The starting design is an antibody Fv directed at a DUF3718 domain-containing protein from Gammaproteobacteria.

Target: MKYLSPLLLITCLAAASAQAAEPTAPGDCITLSADQQLVRNRADRDVLLRNGAQHYLVRFERSCSSAAMSPKLAFVTPGREGQLCGAGASNLRTNAQSCAIRAVDPITAEEFTRKARARQ

Starting design: VH: QVQLVQSGAEVKKPGASVKVSCKGSGYTFTKQFMHWVRQAPGQRLEWIGEIFPHLGKARYNQKFKGRVTLTVDISASTAYMELSSLRSEDTAVYYCARGDGGKTLDIWGQGTLVTVSS VL: DVVMTQSPLSLPVTPGEPASISCRSSQSDLDQDGYNLLNWYLQKPGQSPQLLIYGASNRASGVPDRFSGSGSGTDFTLKISRVEAEDVGVYYCMQSGVLPHTFGQGTKVEIK

Predicted complex (target, then binder):
Amino acid sequence: MKYLSPLLLITCLAAASAQAAEPTAPGDCITLSADQQLVRNRADRDVLLRNGAQHYLVRFERSCSSAAMSPKLAFVTPGREGQLCGAGASNLRTNAQSCAIRAVDPITAEEFTRKARARQ
Amino acid sequence: QVQLVQSGAEVKKPGASVKVSCKGSGYTFTKQFMHWVRQAPGQRLEWIGEIFPHLGKARYNQKFKGRVTLTVDISASTAYMELSSLRSEDTAVYYCARGDGGKTLDIWGQGTLVTVSS
Amino acid sequence: DVVMTQSPLSLPVTPGEPASISCRSSQSDLDQDGYNLLNWYLQKPGQSPQLLIYGASNRASGVPDRFSGSGSGTDFTLKISRVEAEDVGVYYCMQSGVLPHTFGQGTKVEIK
Repeated sequence: MKYLSPLLLITCLAAASAQAAEPTAPGDCITLSADQQLVRNRADRDVLLRNGAQHYLVRFERSCSSAAMSPKLAFVTPGREGQLCGAGASNLRTNAQSCAIRAVDPITAEEFTRKARARQ
Repeated sequence: QVQLVQSGAEVKKPGASVKVSCKGSGYTFTKQFMHWVRQAPGQRLEWIGEIFPHLGKARYNQKFKGRVTLTVDISASTAYMELSSLRSEDTAVYYCARGDGGKTLDIWGQGTLVTVSS
Repeated sequence: DVVMTQSPLSLPVTPGEPASISCRSSQSDLDQDGYNLLNWYLQKPGQSPQLLIYGASNRASGVPDRFSGSGSGTDFTLKISRVEAEDVGVYYCMQSGVLPHTFGQGTKVEIK
């Protein structure tokens, strides 16, 4: 039996299989929730995000120290509205910077709490 | 009490693959990272990689790039490490370890000896 | 990779004596928040490693208070105030701040 055209789907699966060796997964996005908490105290290379029941370390490509004290902050999700993505696809906009997001790394609730307390 | 129970010892030939299992109990499997570490005879501990079971996302030591795959079966509270293209240098005890708070390897499995010989 | 260097590699002790193990990291193990991503493990003969100290200085649950950790940045020390026979084994430091996570060579503590 011959399977035509499903090879495009197979190539997507093959790319997913090869993902085991990649340092970053650029297609990794999270859907931003209205139930969120951003910890930006002492921000420089990252900020902490609770998004619903999940916790993340949002890492920047470069220093984003203005996030700590900026009167305005907004995630900017130009490609897919409300989808926070790494690999520079999303930004945190401050009054002084547009900080490209390198990665949205999952962390445990325990790690989030520990880091949040350290940043107070 | 938290336990990690690993599959039994394996003898493999060069070029083969091995898949080691690690079943977690006594904690919420999806809330903690699972790490894999190996120890060749007389050698130091060597970190292989980590996986976050909730998201199925893994990060690897680049030394093993292309040969190691970490997976989980959440319904069975079981993590797996598959190492392919085995060499005699891969003879080691392979451990799983829970990452309490993400990076603190607080509970370890009993170890799985993988022997690679002709 | 971050290189972790332990000293000494072999440490014969008499029970009741203190013991001290040094760990040096080729780069700082401090995170952005001043937390040292440095842990100590003991592997007793024939056993899996067990966590002793996390964050350079915090004892893991159930670890006796004769074990203490100190240091910051690149230089760390594990102390056993009074070595007991059950403390024999190989002690490892581990950094978890940078991928790949890396271990020291190990320090074999044994009764002389």

Every structure and outcome here is computed, and none is measured. H: and L: mark the binder's heavy and light chains, each numbered sequentially; residues without a prefix belong to the target.

The heavy chain rests H:Phe33, H:Phe52 and H:Leu55 against the target's Pro106 to Thr108 stretch. H:His54 meets Gln54, and H:Lys57 pairs with Asp28. In CDR-H3, the backbone of H:Gly101 hydrogen-bonds to Glu110 on a target helix, while H:Asp100 brings a like charge near it. In CDR-L1, L:Asp31 pairs with Lys115, L:Asp33 with Lys115 and Arg119, L:Tyr35 leans on Arg114, and L:Gln32 bonds to the backbone of Arg42 and Arg45.

## Design 1: H:Leu55

Asparagine goes in place of H:Leu55, which lies against Pro106 from CDR-H2. The predicted effect is negative. No reliable pose emerges, perhaps because a nonpolar contact is lost with nothing to compensate.

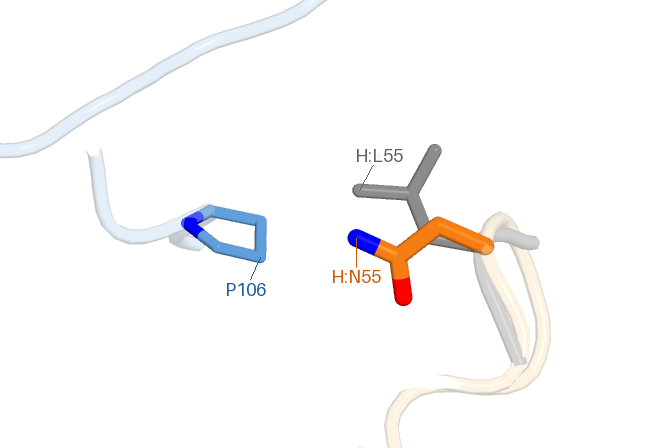
Asparagine (orange) in place of H:Leu55 (gray), overlaid on the earlier pose by target Pro106 (blue). These views use one predicted model apiece and draw its polar contacts as dashes; the text follows the consensus of the predictions, so the two can differ.

## Design 2: L:Asp33

Tyrosine in place of L:Asp33 replaces an acid that bridges to Lys115 and Arg119 and touches Ala118. This has a negative predicted effect, and the binder cannot be placed with certainty. A neutral ring presumably cannot stand in for the charge.

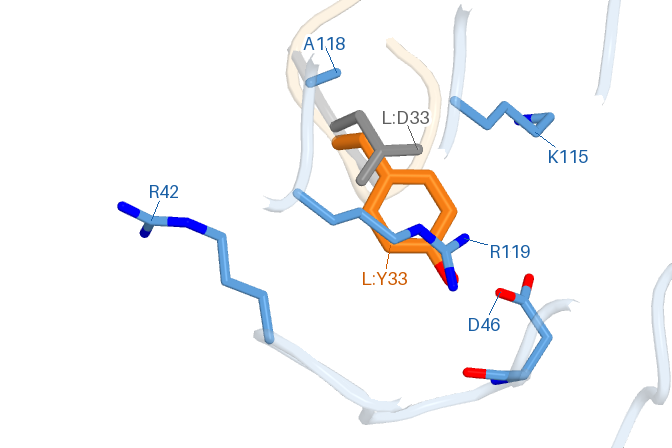
Tyrosine in place of L:Asp33, overlaid on the earlier pose near Lys115, Ala118 and Arg119.

## Design 3: L:Val98

CDR-L3 takes glutamate in place of L:Val98, which has no consistent target contact. The predicted effect is positive, making this the best design so far. The glutamate forms a salt bridge with Arg102 on a target strand, the likely source of the gain, and H:Phe33 now also reaches Pro106.

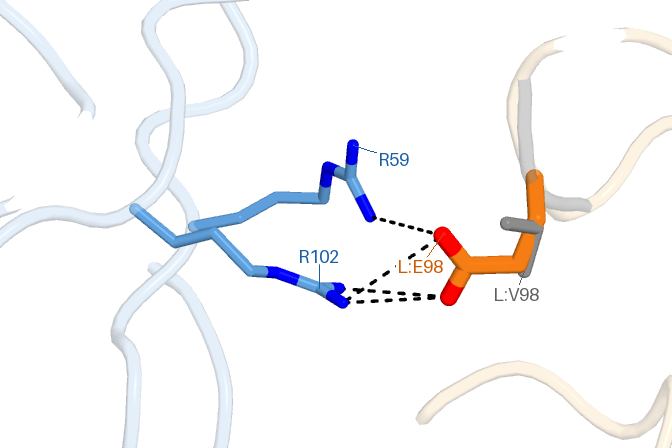
Glutamate in place of L:Val98, shown in the new pose with Arg59 and Arg102.

## Design 4: H:Gly102

CDR-H3 receives histidine in place of H:Gly102, which only grazes Thr108 and Glu111. With a strongly positive predicted effect, this mutation is carried forward alongside L:Glu98.

The ring lies against Arg114, the H:Gly101 backbone bonds to that same residue, and H:Lys103 meets Glu111. H:Asp100 is no longer close to Glu110. Added packing and less repulsion along the helix probably both contribute.

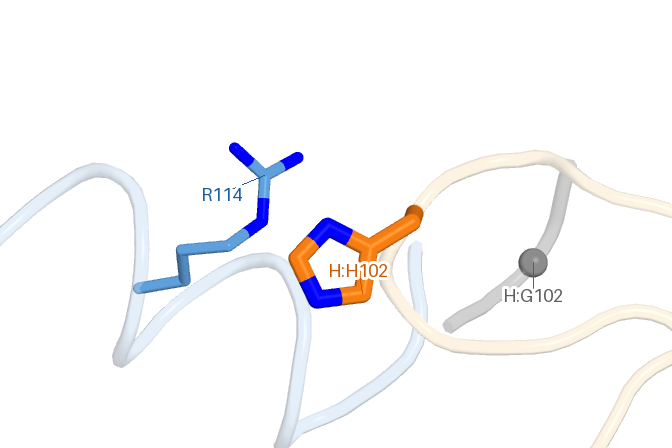
Histidine in place of H:Gly102, shown in the new pose with Arg114.

## Design 5: CDR-H1 and CDR-H2

This design has asparagine in place of both H:Lys31 and H:Gln32, methionine in place of H:Lys57 and proline in place of H:Ala58. The first two old residues skim Thr108, H:Lys57 by now bonds to the Cys29 backbone, and H:Ala58 has no regular partner. Together, their predicted effect is negative.

The pose shifts, with methionine against Thr24, Pro26 and Pro106, proline against Pro26, and both asparagines still peripheral. The new packing may not repay the lost hydrogen bond, but no mutation can be singled out.

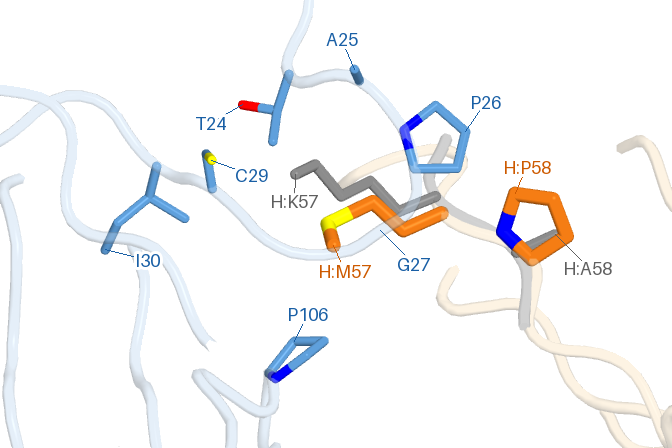
Methionine in place of H:Lys57 and proline in place of H:Ala58, near Thr24, Pro26, Cys29 and Pro106.

## Design 6: CDR-H3, CDR-L1 and CDR-L3

The mutations are arginine in place of H:Gly101, isoleucine in place of L:Leu30, leucine in place of L:Asp31 and serine in place of L:Gly97. Backbone bonds link H:Gly101 to Arg114 and both CDR-L1 residues to Arg45; L:Asp31 also pairs with Lys115, and L:Gly97 brushes target Arg59. The predicted effect is strongly negative, with no dependable pose. Crowding at the helix or the missing acid could be responsible.

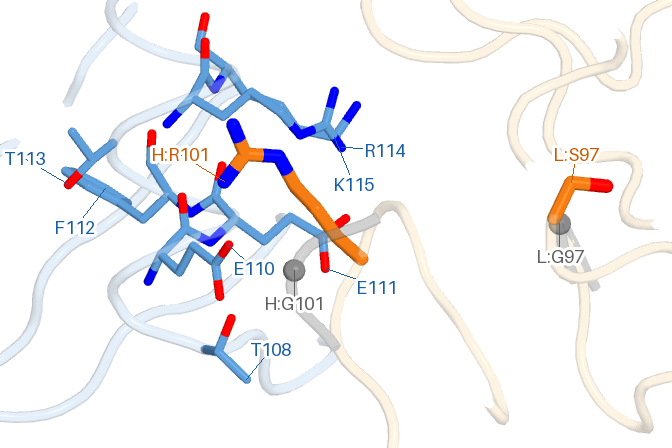
Arginine in place of H:Gly101 and serine in place of L:Gly97, overlaid on the earlier pose with Glu110, Glu111 and Arg114.

## Design 7: L:Asp33

Arginine in place of L:Asp33 reverses the charge paired with Lys115 and Arg119. A large negative effect is predicted, and the pose is uncertain. Repulsion from these basic residues is plausible, on top of the lost salt bridges.

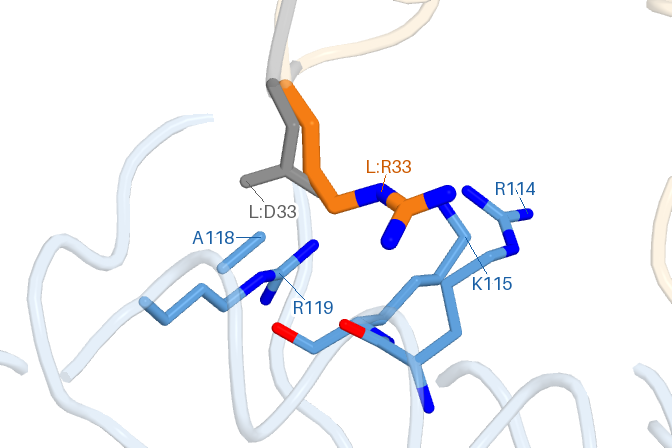
Arginine in place of L:Asp33, overlaid on the earlier pose near Lys115 and Arg119.

## Design 8: Four loops

Tyrosine goes in place of H:His54, glycine in place of H:His102, aspartate in place of L:Gln32 and histidine in place of L:Glu98. The old residues respectively bond to Gln54, rest on Arg114, hold the Arg42 to Asp46 backbone, and pair with target Arg59 and Arg102. The predicted effect is strongly negative. No trustworthy pose results, and with so many contacts altered, the cause cannot be assigned.

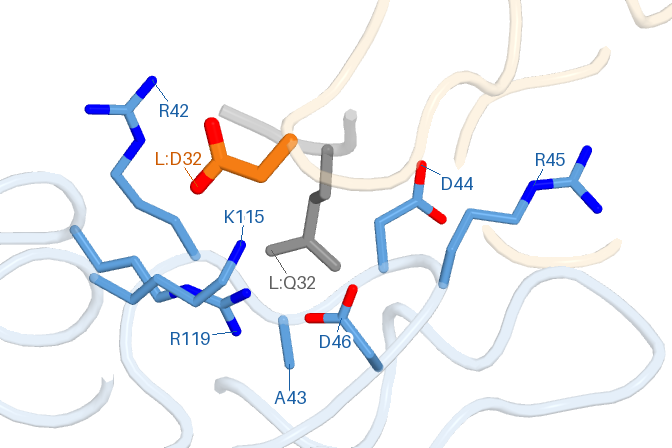
Aspartate in place of L:Gln32, with Arg42 to Asp46, Lys115 and Arg119.

## Design 9: H:Phe52

Tyrosine in place of H:Phe52 adds a hydroxyl to a CDR-H2 ring now only lightly touching Gln54 and Thr108. The predicted effect is about neutral, so phenylalanine stays. Tyrosine settles against Thr108, apparently adding little.

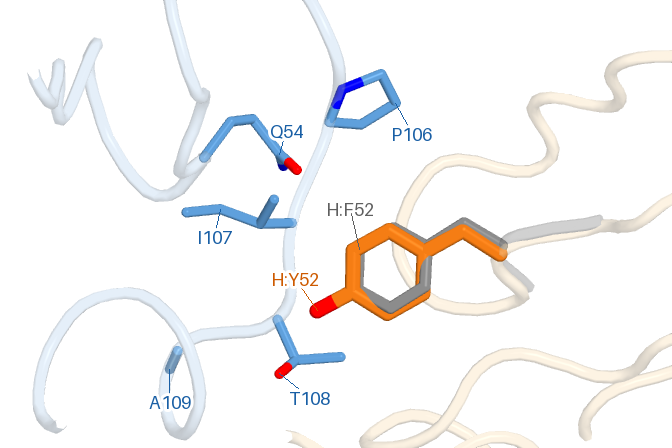
Tyrosine in place of H:Phe52, near Gln54, Pro106 and Thr108.

## Design 10: L:Gln32

The sole mutation is aspartate in place of L:Gln32, which hydrogen-bonds to the backbone of Arg42, Asp44, Arg45 and Asp46. Its predicted effect is negative.

Aspartate gains a salt bridge with Arg45 but keeps only that residue's backbone bond, and sits near the like-charged Asp46. L:Leu30 and L:Asp31 also lose their bonds to Arg45. This target loop seems to need an amide, which can both donate and accept hydrogen bonds.

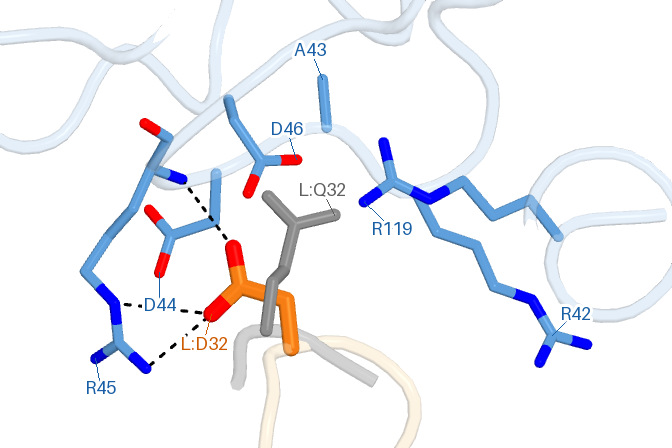
Aspartate in place of L:Gln32, beside Arg42 to Asp46.

## Design 11: L:Asp31

Glutamate goes in place of L:Asp31, which pairs with Lys115 and bonds through its backbone to Arg45. The predicted effect comes out negative. Glutamate holds no lasting contact, L:Leu30 loses Arg45, and L:Gln32 stops packing against Asp44. Length appears to matter here even when charge is conserved.

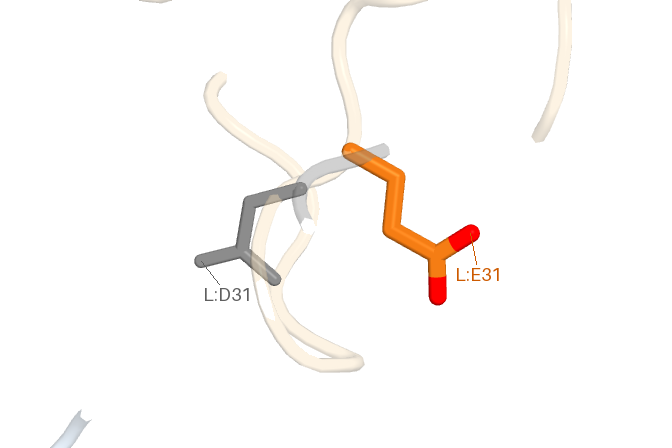
Glutamate in place of L:Asp31 in the new pose, with no target residue near enough to draw.

## Design 12: L:Glu98

Tryptophan in place of L:Glu98 replaces the partner of target Arg59 and Arg102. The predicted effect is strongly negative, leaving no settled pose. Like the original valine, tryptophan offers these arginines no opposite charge, and its bulk may add a penalty.

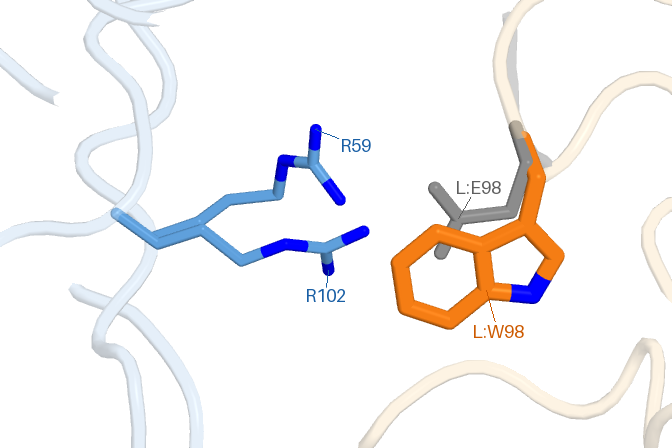
Tryptophan in place of L:Glu98, overlaid on the earlier pose by Arg59 and Arg102.

## Design 13: CDR-H2, CDR-H3 and CDR-L1

This design combines phenylalanine in place of H:Leu55, leucine in place of H:Arg59, arginine in place of H:Gly101 and phenylalanine in place of L:Tyr35. Beforehand, H:Leu55 touches Gln54 and Pro106, H:Arg59 pairs with Asp105, and H:Gly101 bonds to Arg114, which L:Tyr35 grazes. The set has a strongly negative predicted effect.

The binder sits differently: H:Phe55 lies by Arg80 and Cys85, H:Leu59 meets Glu61, H:Arg101 takes over Asp105, and L:Phe35 has no stable contact. Both designs with H:Arg101 fare badly, though neither isolates it.

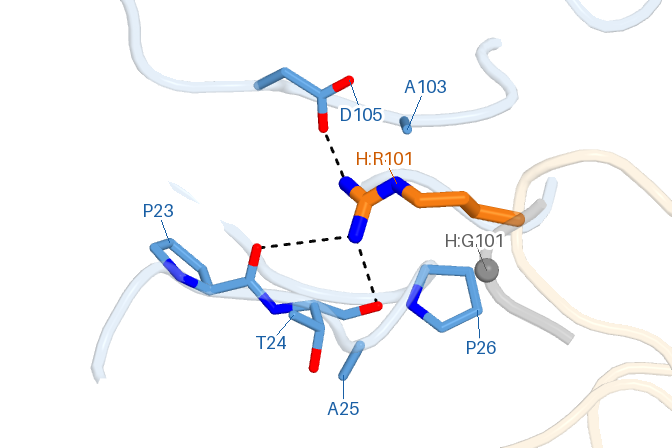
Arginine in place of H:Gly101, shown in the new pose with Thr24, Pro26 and Asp105.

## Design 14: L:Asp33

Tryptophan goes in place of L:Asp33, the acid facing Lys115 and Arg119. The predicted effect is large and negative, without a credible pose. Tyrosine, arginine and tryptophan all remove the negative charge and add bulk, so either change could be the cause.

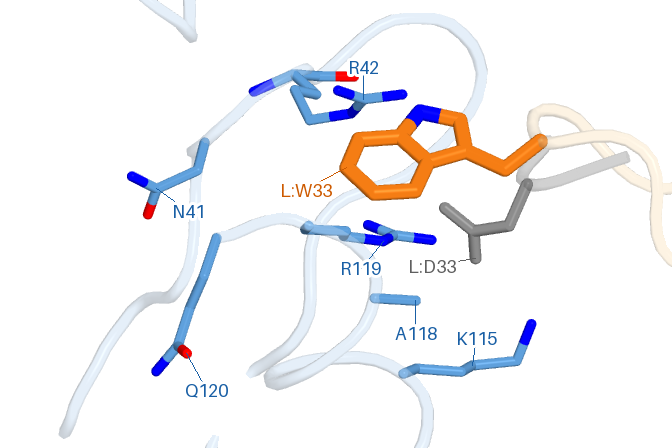
Tryptophan in place of L:Asp33, overlaid on the earlier pose near Arg42, Lys115 and Arg119.

## Design 15: CDR-H2, CDR-H3 and CDR-L1

Here asparagine is in place of H:Leu55, arginine in place of H:Gly99, tyrosine in place of H:His102 and leucine in place of L:Asp29. H:Leu55 rests on Gln54 and Pro106, and H:His102 on Arg114; the other two lack steady partners. The predicted effect is positive, and all four mutations enter the best design so far.

In a shifted pose, H:Asn55 hydrogen-bonds to Gln54, H:Arg99 bonds to the Pro106 backbone, H:Tyr102 lies against Arg114, and L:Leu29 remains unengaged. H:Phe52 gains packing with Gln54 and H:Arg59 with Pro106, while L:Asp33 loses its packing with Arg119 but keeps the salt bridge. The new hydrogen bonds may explain the gain, though credit cannot be divided. H:Asn55 alone is unfavorable in design 1, so its value seems to depend on its surroundings.

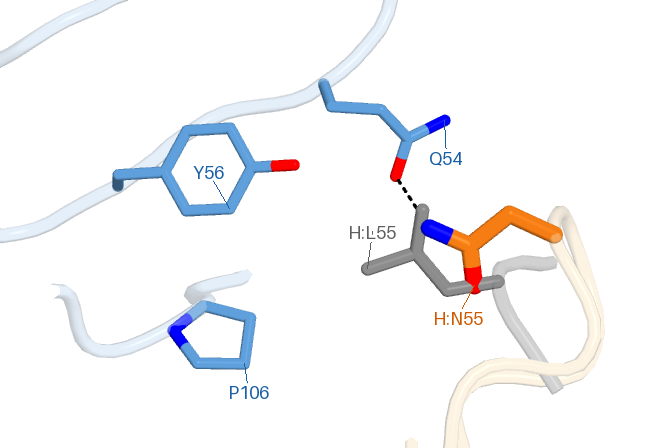
Asparagine in place of H:Leu55, with Gln54, Tyr56 and Pro106.

## Design 16: H:Arg59

CDR-H2 takes isoleucine in place of H:Arg59, which pairs with Asp105 and touches Gly27 and Pro106. A strongly negative effect is predicted. Isoleucine retains only Pro106, and H:Lys103 no longer packs against Glu111. Nonpolar contact apparently cannot replace the arginine's charge and reach.

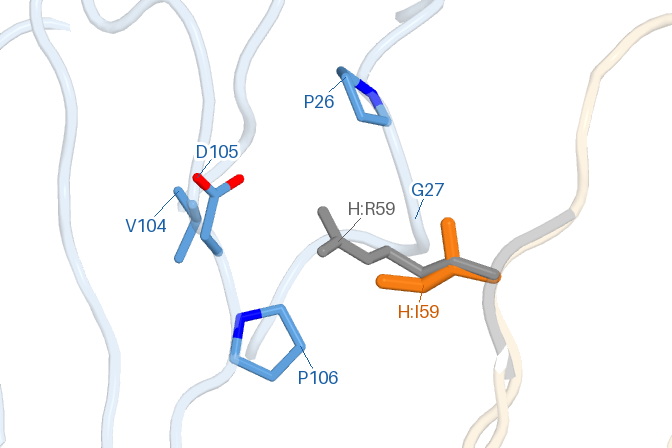
Isoleucine in place of H:Arg59, near Gly27, Asp105 and Pro106.

## Design 17: L:Gln32

Leucine in place of L:Gln32 replaces the amide bonded to the Arg42 to Asp46 backbone. The predicted effect is strongly negative. Leucine lies against Arg45 and Asp46 without hydrogen bonds, and L:Leu30 and L:Asp31 again lose Arg45. The Glu111 salt bridge passes from H:Lys103 to H:Arg99. As with aspartate, the result suggests that glutamine also holds its neighbors in position.

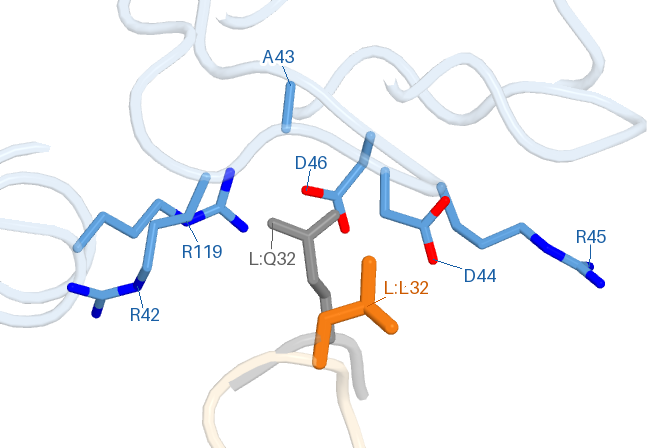
Leucine in place of L:Gln32, beside Arg42 to Asp46.

## What the predictions favor

Design 15 is the best overall, ranking far above the start with a confidently predicted interface. It carries H:Asn55, H:Arg99, H:Tyr102, L:Leu29 and L:Glu98.

Final design: VH: QVQLVQSGAEVKKPGASVKVSCKGSGYTFTKQFMHWVRQAPGQRLEWIGEIFPHNGKARYNQKFKGRVTLTVDISASTAYMELSSLRSEDTAVYYCARRDGYKTLDIWGQGTLVTVSS VL: DVVMTQSPLSLPVTPGEPASISCRSSQSLLDQDGYNLLNWYLQKPGQSPQLLIYGASNRASGVPDRFSGSGSGTDFTLKISRVEAEDVGVYYCMQSGELPHTFGQGTKVEIK

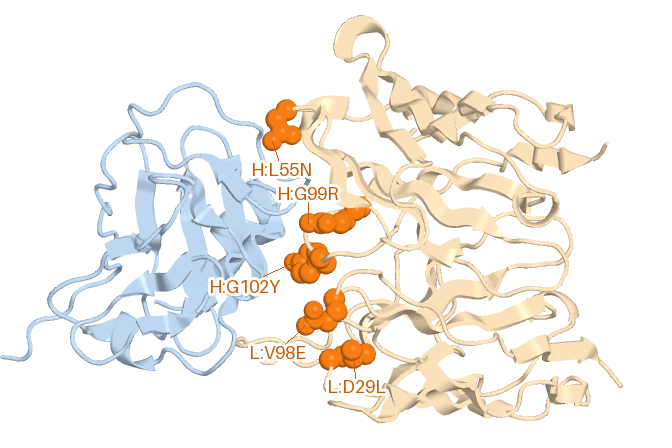
The final complex, with the target pale blue, the binder pale orange and side chains that differ from the start as orange spheres.

On the light chain, the predictions favor acids facing the target's basic patches: short aspartates at L:31 and L:33 for Lys115 and Arg119, and glutamate at L:98 for Arg59 and Arg102. The backbone from Arg42 to Asp46 is best served by glutamine at L:32.

On the heavy chain, they favor arginine at H:59 opposite Asp105 and a ring at H:102 against Arg114. H:Phe33 covers Pro106 to Thr108 and H:Lys103 pairs with Glu111, though neither is varied. H:Asn55 and H:Arg99 are supported only as part of their combination, while H:52 accepts phenylalanine or tyrosine.

The predictions argue against bulky or basic residues at L:33, tryptophan at L:98, a longer acid at L:31, an acid or nonpolar residue at L:32 and a nonpolar one at H:59. Less certainly, they also disfavor arginine in place of H:Gly101.